Nanobody side chains against a thioredoxin domain-containing protein

The target, a thioredoxin domain-containing protein from Oceanospirillales, has this sequence: MKKMMAAAALLLAMPLTVFGYSFSEGKNYTQLPETFQKSEKPTLTEVYSVYCDHCYKWEQKGMIQSIQNEMIKKKVDFEQAHIAFVANYGDKISKALLAAGKTGEKKAVKDTLFSALHEDKIGDWKSDDQFFATLAKAGLTREEFQKGVSSKDIQKKFKLWEAYEKAVTSTPSFVVNGKYVIKTESLESFEQFYALIDYLLVRP

The binder, a nanobody, starts from this sequence: EVQLQASGGGLVQAGGSLRLSCAASRSISRHDITGWYRQAPGKQRELVASIESVGSTNYPDSVKGRFAISRDNAENTVYLQMNSLKPEDTAVYYCNTFDLSGKDFWGQGTQVTVSS

In silico complex, binder last:
Amino acid sequence: MKKMMAAAALLLAMPLTVFGYSFSEGKNYTQLPETFQKSEKPTLTEVYSVYCDHCYKWEQKGMIQSIQNEMIKKKVDFEQAHIAFVANYGDKISKALLAAGKTGEKKAVKDTLFSALHEDKIGDWKSDDQFFATLAKAGLTREEFQKGVSSKDIQKKFKLWEAYEKAVTSTPSFVVNGKYVIKTESLESFEQFYALIDYLLVRP
Amino acid sequence: EVQLQASGGGLVQAGGSLRLSCAASRSISRHDITGWYRQAPGKQRELVASIESVGSTNYPDSVKGRFAISRDNAENTVYLQMNSLKPEDTAVYYCNTFDLSGKDFWGQGTQVTVSS
Repeated sequence: MKKMMAAAALLLAMPLTVFGYSFSEGKNYTQLPETFQKSEKPTLTEVYSVYCDHCYKWEQKGMIQSIQNEMIKKKVDFEQAHIAFVANYGDKISKALLAAGKTGEKKAVKDTLFSALHEDKIGDWKSDDQFFATLAKAGLTREEFQKGVSSKDIQKKFKLWEAYEKAVTSTPSFVVNGKYVIKTESLESFEQFYALIDYLLVRP
Repeated sequence: EVQLQASGGGLVQAGGSLRLSCAASRSISRHDITGWYRQAPGKQRELVASIESVGSTNYPDSVKGRFAISRDNAENTVYLQMNSLKPEDTAVYYCNTFDLSGKDFWGQGTQVTVSS
């Protein structure tokens, strides 16, 4: 009787299924450190870098736009957080993307930086003048960049993006509600990827 | 590994329609995002339509409302219906499948030529 009651309690504690999938912590997802603030609203965050080849492919294939469209249908906010890696211009790129978010030019800046690194194959910028010339092609002036980086709001978001860099093990990574990190490599299909998002969105 | 065969290209007058087909050697509906791309001479290859496992589709503004991607899971085939064709749509069209592991596979191109 005691063993049967313990077995029944264990079965009730088993991971919930979504569309016939079983998900478990450690295998399919992990938690961010508790220093991260859980999102107030349903949110999916892509953690990426413009230096990352996989990230470029996800953008080029239209997968990021498709994810955003699905999140709109689910009434889930979709965000992109850039991490710098150990590149000379990584921090400036993150700051440029944050500044461009205030001016409405984030997509243009992101696309221009991806193209410069992966299509034009510049490797990296040789000077600040060259870097700001690239941003100007996307419509972000040096003055707009400098104004953005002095903003307390942007400084706070930049620190959050730095924290993501320390907390994720690969890019692109996907964070649900600012709490759960999807282990994309544990998944067999994009169908399973969306099922895991649904599972994590309702998880406390 | 998957083999892709693109077909259905040709010469058409502006305002006309074409339907491209991309036949896959295995099922692609559950595992992959499948897309149509085009490359005009001297230009970079660009996405014109994609469809993923849950049926979500994506189009750039240049073709939205004119092009429609669909799939037939029983035949492992993805289609691109191209309507209201313009001379600017002239390109070699390629199909691609992209899996979650980051591998992609390209079909051979099919030429689409839209005369004015």

The site is mostly helical. The target's W58, M63, F190 and Y194 offer hydrophobic surface, bordered by polar residues such as K57, K61, S66 and E70 and by a loop from L187 to S189. Numbering runs sequentially along each chain, not by an antibody scheme. All structures and outcomes here are computed predictions, untested by experiment. Each candidate makes its swaps on the running best, initially the starting design, and is compared with it.

What happens when the binder's CDR2 takes S53→N and S56→K? S53 rests against the target's F190, while S56 hydrogen-bonds to its E70. The pair is predicted to be strongly deleterious and is dropped. A lysine near E70 looks attractive on paper, but the model finds no reliable pose, and either swap could be responsible.

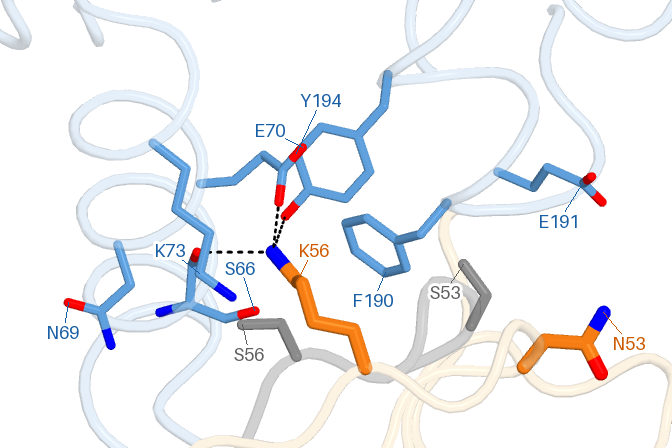
Binder swaps S53→N and S56→K near the target's E70 and F190, with old side chains gray, new ones orange and target residues blue. Throughout, dashed lines are the polar contacts of just the one model drawn; the text goes by what most predictions agree on, which may be fewer bonds.

How does the binder fare with H31→W and S56→G? H31, in CDR1, only grazes the target's E188, S189 and F190, and S56 donates its hydrogen bond to E70. This candidate scores below the running best, and its placement is uncertain. Tryptophan may be too bulky, or glycine's missing hydroxyl may matter.

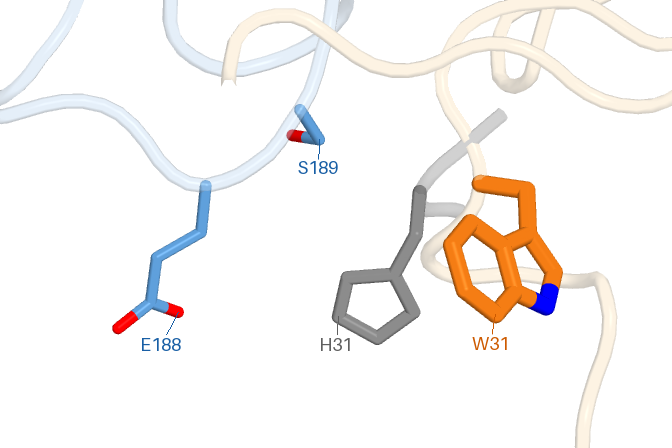
Binder swap H31→W beside the target's E188 and S189.

What does S101→H do in the binder's CDR3? The serine makes only glancing contact with the target's H54. The swap is predicted to be neutral and is not kept. Histidine leans on the target's E185 and hydrogen-bonds to the backbone of L187, so new contacts alone do not guarantee a gain.

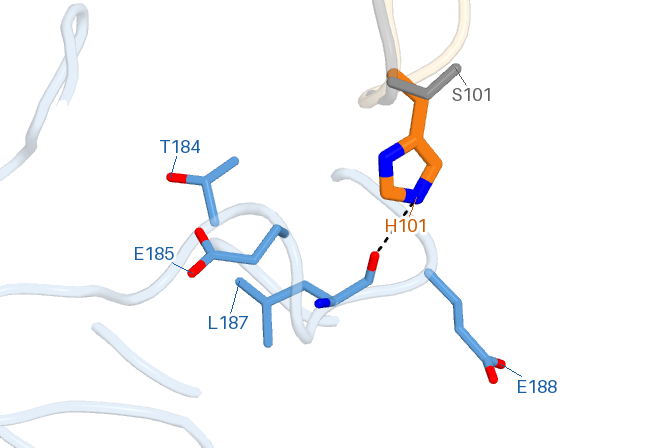
Binder swap S101→H with the target's T184, E185, L187 and E188.

What follows from G102→I and D104→I in the binder's CDR3? The backbone of G102 hydrogen-bonds to the target's K57, and D104 forms a salt bridge with its K61. Computed binding goes down sharply, leaving no dependable pose. Isoleucine cannot pair with a lysine's charge, and its branching may strain a loop built around glycine, though the two effects cannot be separated.

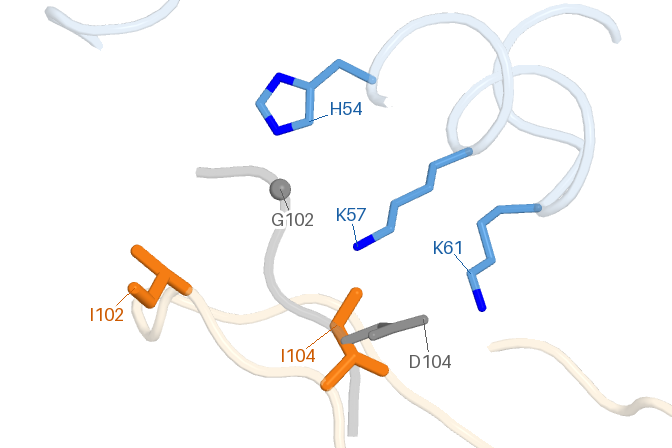
Binder swaps G102→I and D104→I, overlaid on the earlier design's pose, with the target's H54, K57 and K61.

What is the effect of N58→Q at the end of the binder's CDR2? The asparagine lies against the target's Q65. The swap is predicted to diminish binding greatly, and the model cannot place the binder with confidence. The amide is retained, so the extra length may be the trouble.

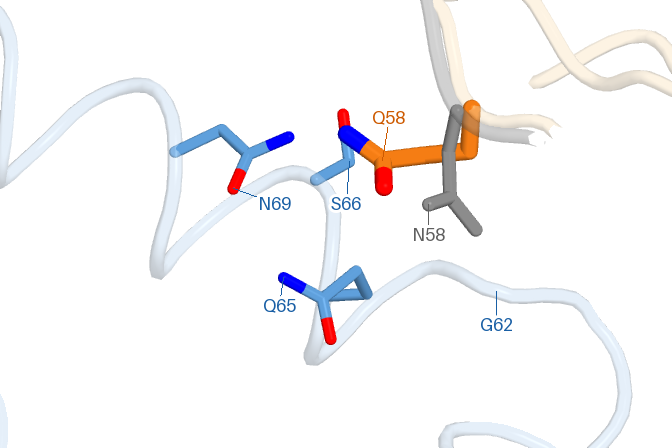
Binder swap N58→Q with the target's G62, Q65, S66 and N69.

Where do E52→L and G102→N leave the binder? E52, in CDR2, touches the target's S66 and hydrogen-bonds to Y194, while sitting near the like charge of E70; G102 has its backbone bond to K57. Together the swaps are predicted to be harmful, with no trustworthy pose. Leucine removes the possible repulsion but also the hydrogen bond, and losing glycine may cost something too.

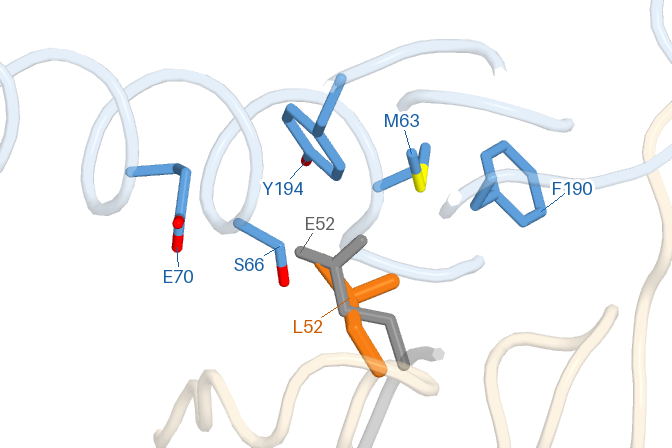
Binder swap E52→L among the target's M63, S66, E70, F190 and Y194.

What about N58→E, which puts an acid where the binder's asparagine meets the target's Q65? It scores far below the running best, with no settled pose. Glutamate and glutamine are both one carbon longer than asparagine, which suggests that length matters more than charge here.

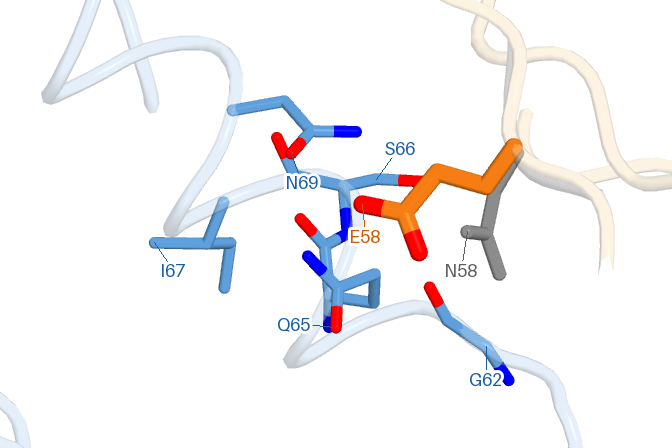
Binder swap N58→E, overlaid on the earlier design's pose, near the target's Q65, S66 and N69.

How do I33→L and S56→N affect the binder? I33, in CDR1, contacts the target's M63 and F190, and S56 bonds to E70. The pair is predicted to be beneficial and becomes the running best. L33 lies against the target's K61 and M63, while N56 hydrogen-bonds to E70, K73 and the backbone of S66. An amide both donates and accepts hydrogen bonds, which plausibly suits this mixed patch, but the credit may belong to either swap.

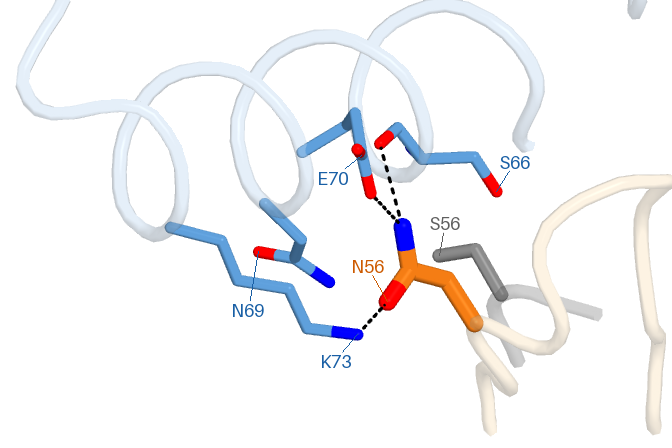
Binder swap S56→N with the target's S66, N69, E70 and K73.

What comes of L100→I in the binder's CDR3? The leucine nestles among the target's W58, L187 and F190. Computed binding goes up, and the swap is carried forward. Isoleucine keeps those partners and adds E188, S189 and F193, while the binder's E52 now reaches the target's M63. The isomers are equally large, so the gain probably comes from a better match of shape.

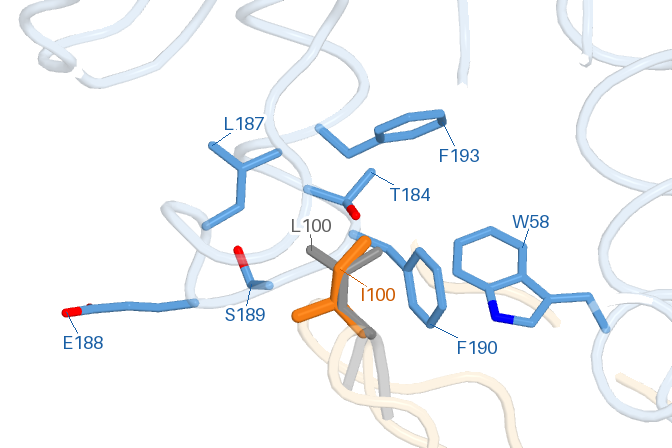
Binder swap L100→I among the target's W58, L187, F190 and F193.

What does the binder make of N56→Q? The asparagine bonds to the target's E70, K73 and S66 backbone. The swap is predicted to be very harmful, so N56 stays. Glutamine keeps the backbone bond and touches N69 but loses the bonds to E70 and K73. The binder's E52 also leaves M63 and comes near E70's like charge, and its V54 loses E70. The longer side chain seems to misplace the amide and disturb the loop.

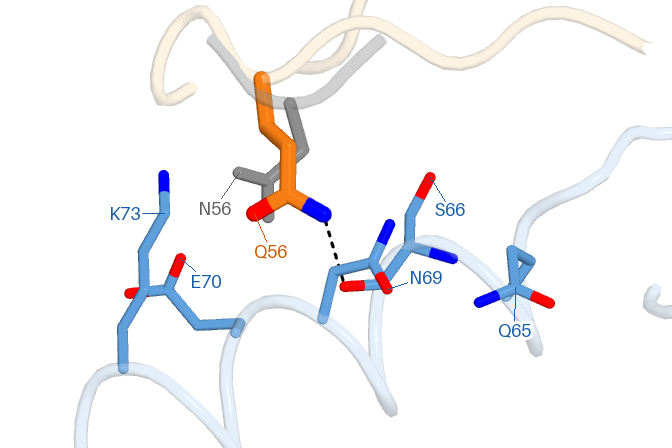
Binder swap N56→Q with the target's S66, N69, E70 and K73.

How does the binder respond to L33→M and S53→G? L33 sits against the target's K61 and M63, while S53 now just brushes F190, E191 and Y194. The candidate scores below the running best. M33 trades K61 for G62, and G53 makes no lasting contact. The binder's H31 gains the target's F190 and E191, but its E52 loses M63 and its V54 loses E70 and Y194. Glycine may loosen CDR2, though methionine could also cause the shift.

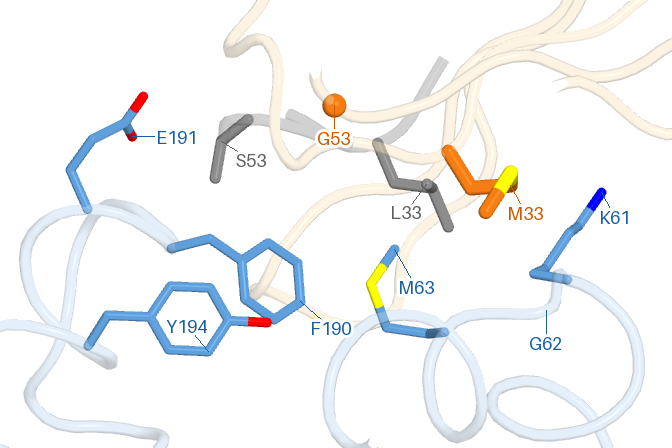
Binder swaps L33→M and S53→G near the target's K61, M63, F190 and Y194.

What results from E52→D in the binder? The glutamate touches the target's M63 and hydrogen-bonds to S66 and Y194. The swap is predicted to boost binding and joins the running best. Aspartate still touches S66 and bonds to Y194, but gives up M63 and the bond to S66. The binder's S53 settles against F190 and E191, and its N56 presses closer to E70 while losing the S66 backbone bond. The contacts give no clear explanation, though a shorter acid may let CDR2 seat better.

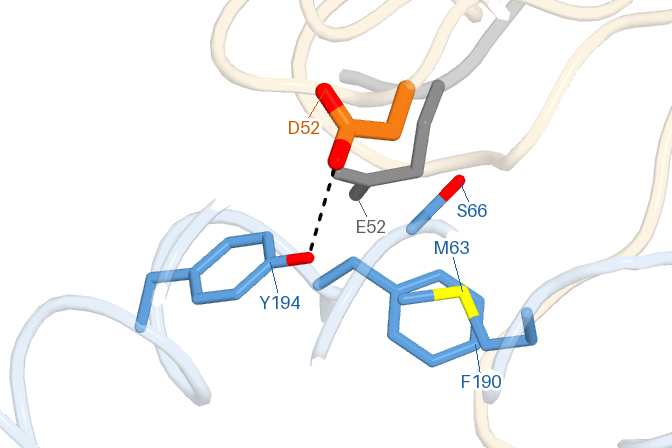
Binder swap E52→D with the target's M63, S66, F190 and Y194.

What does D99→S bring to the binder's CDR3? The aspartate scarcely meets the target's F190. The swap is predicted to be deleterious and is discarded. Serine is just as remote, but the binder's S53, V54 and G102 lose their respective holds on the target's F190, E70 and K57, while its T57 gains a backbone bond to N69. D99 may act indirectly, by supporting the loop's shape.

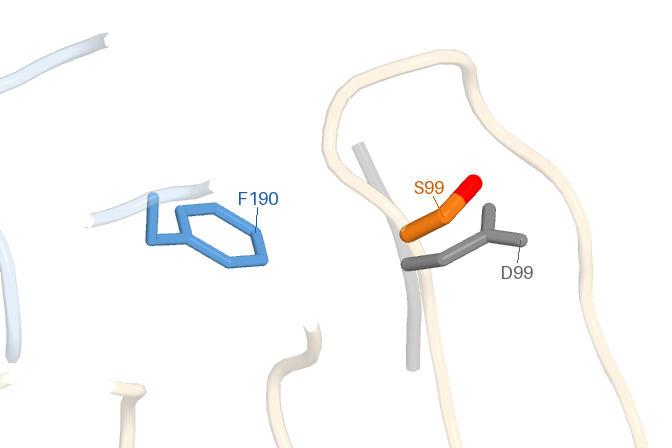
Binder swap D99→S beside the target's F190.

How do L33→Y and I100→N play out in the binder? L33 contacts the target's K61 and M63, and I100 fills the hollow around W58, L187, F190 and F193. Computed binding goes down steeply, and no credible pose emerges. Burying an amide among hydrophobic groups is usually costly, and tyrosine may crowd position 33; either could account for the result.

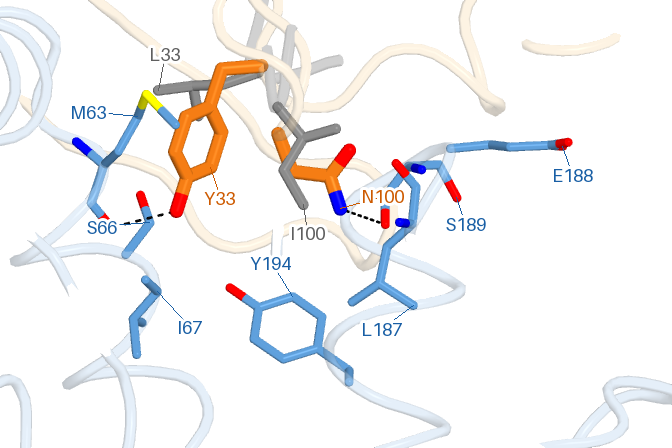
Binder swaps L33→Y and I100→N near the target's M63, L187 and Y194.

What happens to the binder with V54→R and S101→H? V54 rests on the target's E70 and Y194, while S101 has no persistent partner. The pair is predicted to be helpful and is kept. R54 retains valine's partners and forms salt bridges with the target's E70, E191 and D198, despite the nearby positive K74. H101 again meets E185 and the L187 backbone, and the binder's H31 and S53 gain hydrogen bonds to E191, although a few packing contacts lapse. Since S101→H was neutral earlier, arginine's match to the acidic patch is the likelier cause, but it is not tried alone.

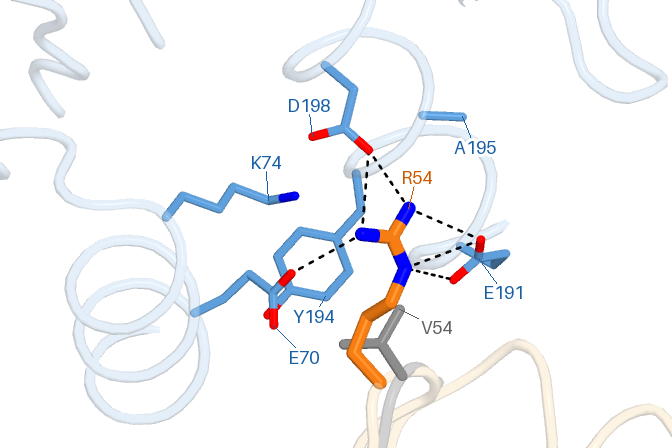
Binder swap V54→R with the target's E70, K74, E191, Y194 and D198.

This candidate is the overall best, carrying I33→L, E52→D, V54→R, S56→N, L100→I and S101→H. It scores far above the starting design, and its interface is predicted with confidence.

Its sequence is: EVQLQASGGGLVQAGGSLRLSCAASRSISRHDLTGWYRQAPGKQRELVASIDSRGNTNYPDSVKGRFAISRDNAENTVYLQMNSLKPEDTAVYYCNTFDIHGKDFWGQGTQVTVSS

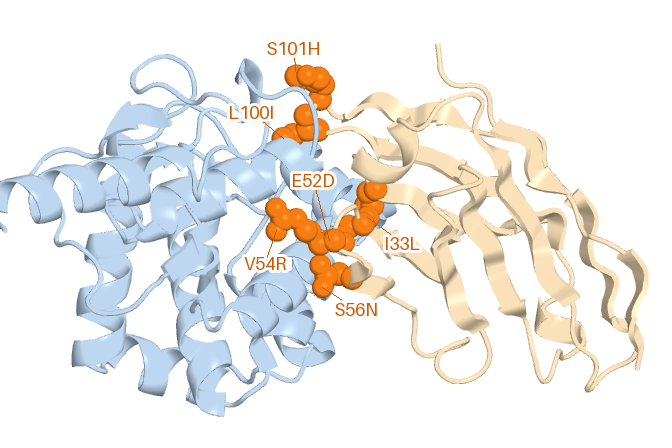
The final complex, with the target pale blue, the binder pale orange and side chains that differ from the start as orange spheres.

The predictions favor a hydrophobic center on the binder: isoleucine at 100 among the target's W58, L187, F190 and F193, with L33 against M63 and the unvaried F98 against W58 and F190. Around it they favor polar groups of matching length and charge. In CDR2 these are a short acid at 52 for the target's Y194, arginine at 54 for E70, E191 and D198, and asparagines at 56, for E70 and K73, and at 58, for Q65. In CDR3, G102 and D104 engage the target's K57 and K61.

The predictions disfavor longer side chains at binder positions 56 and 58, and serine in place of D99 despite its scant contact. With less certainty, because the swaps come in pairs, they also argue against a polar residue at 100, a bulky ring at 33, and replacing S53, G102 or D104.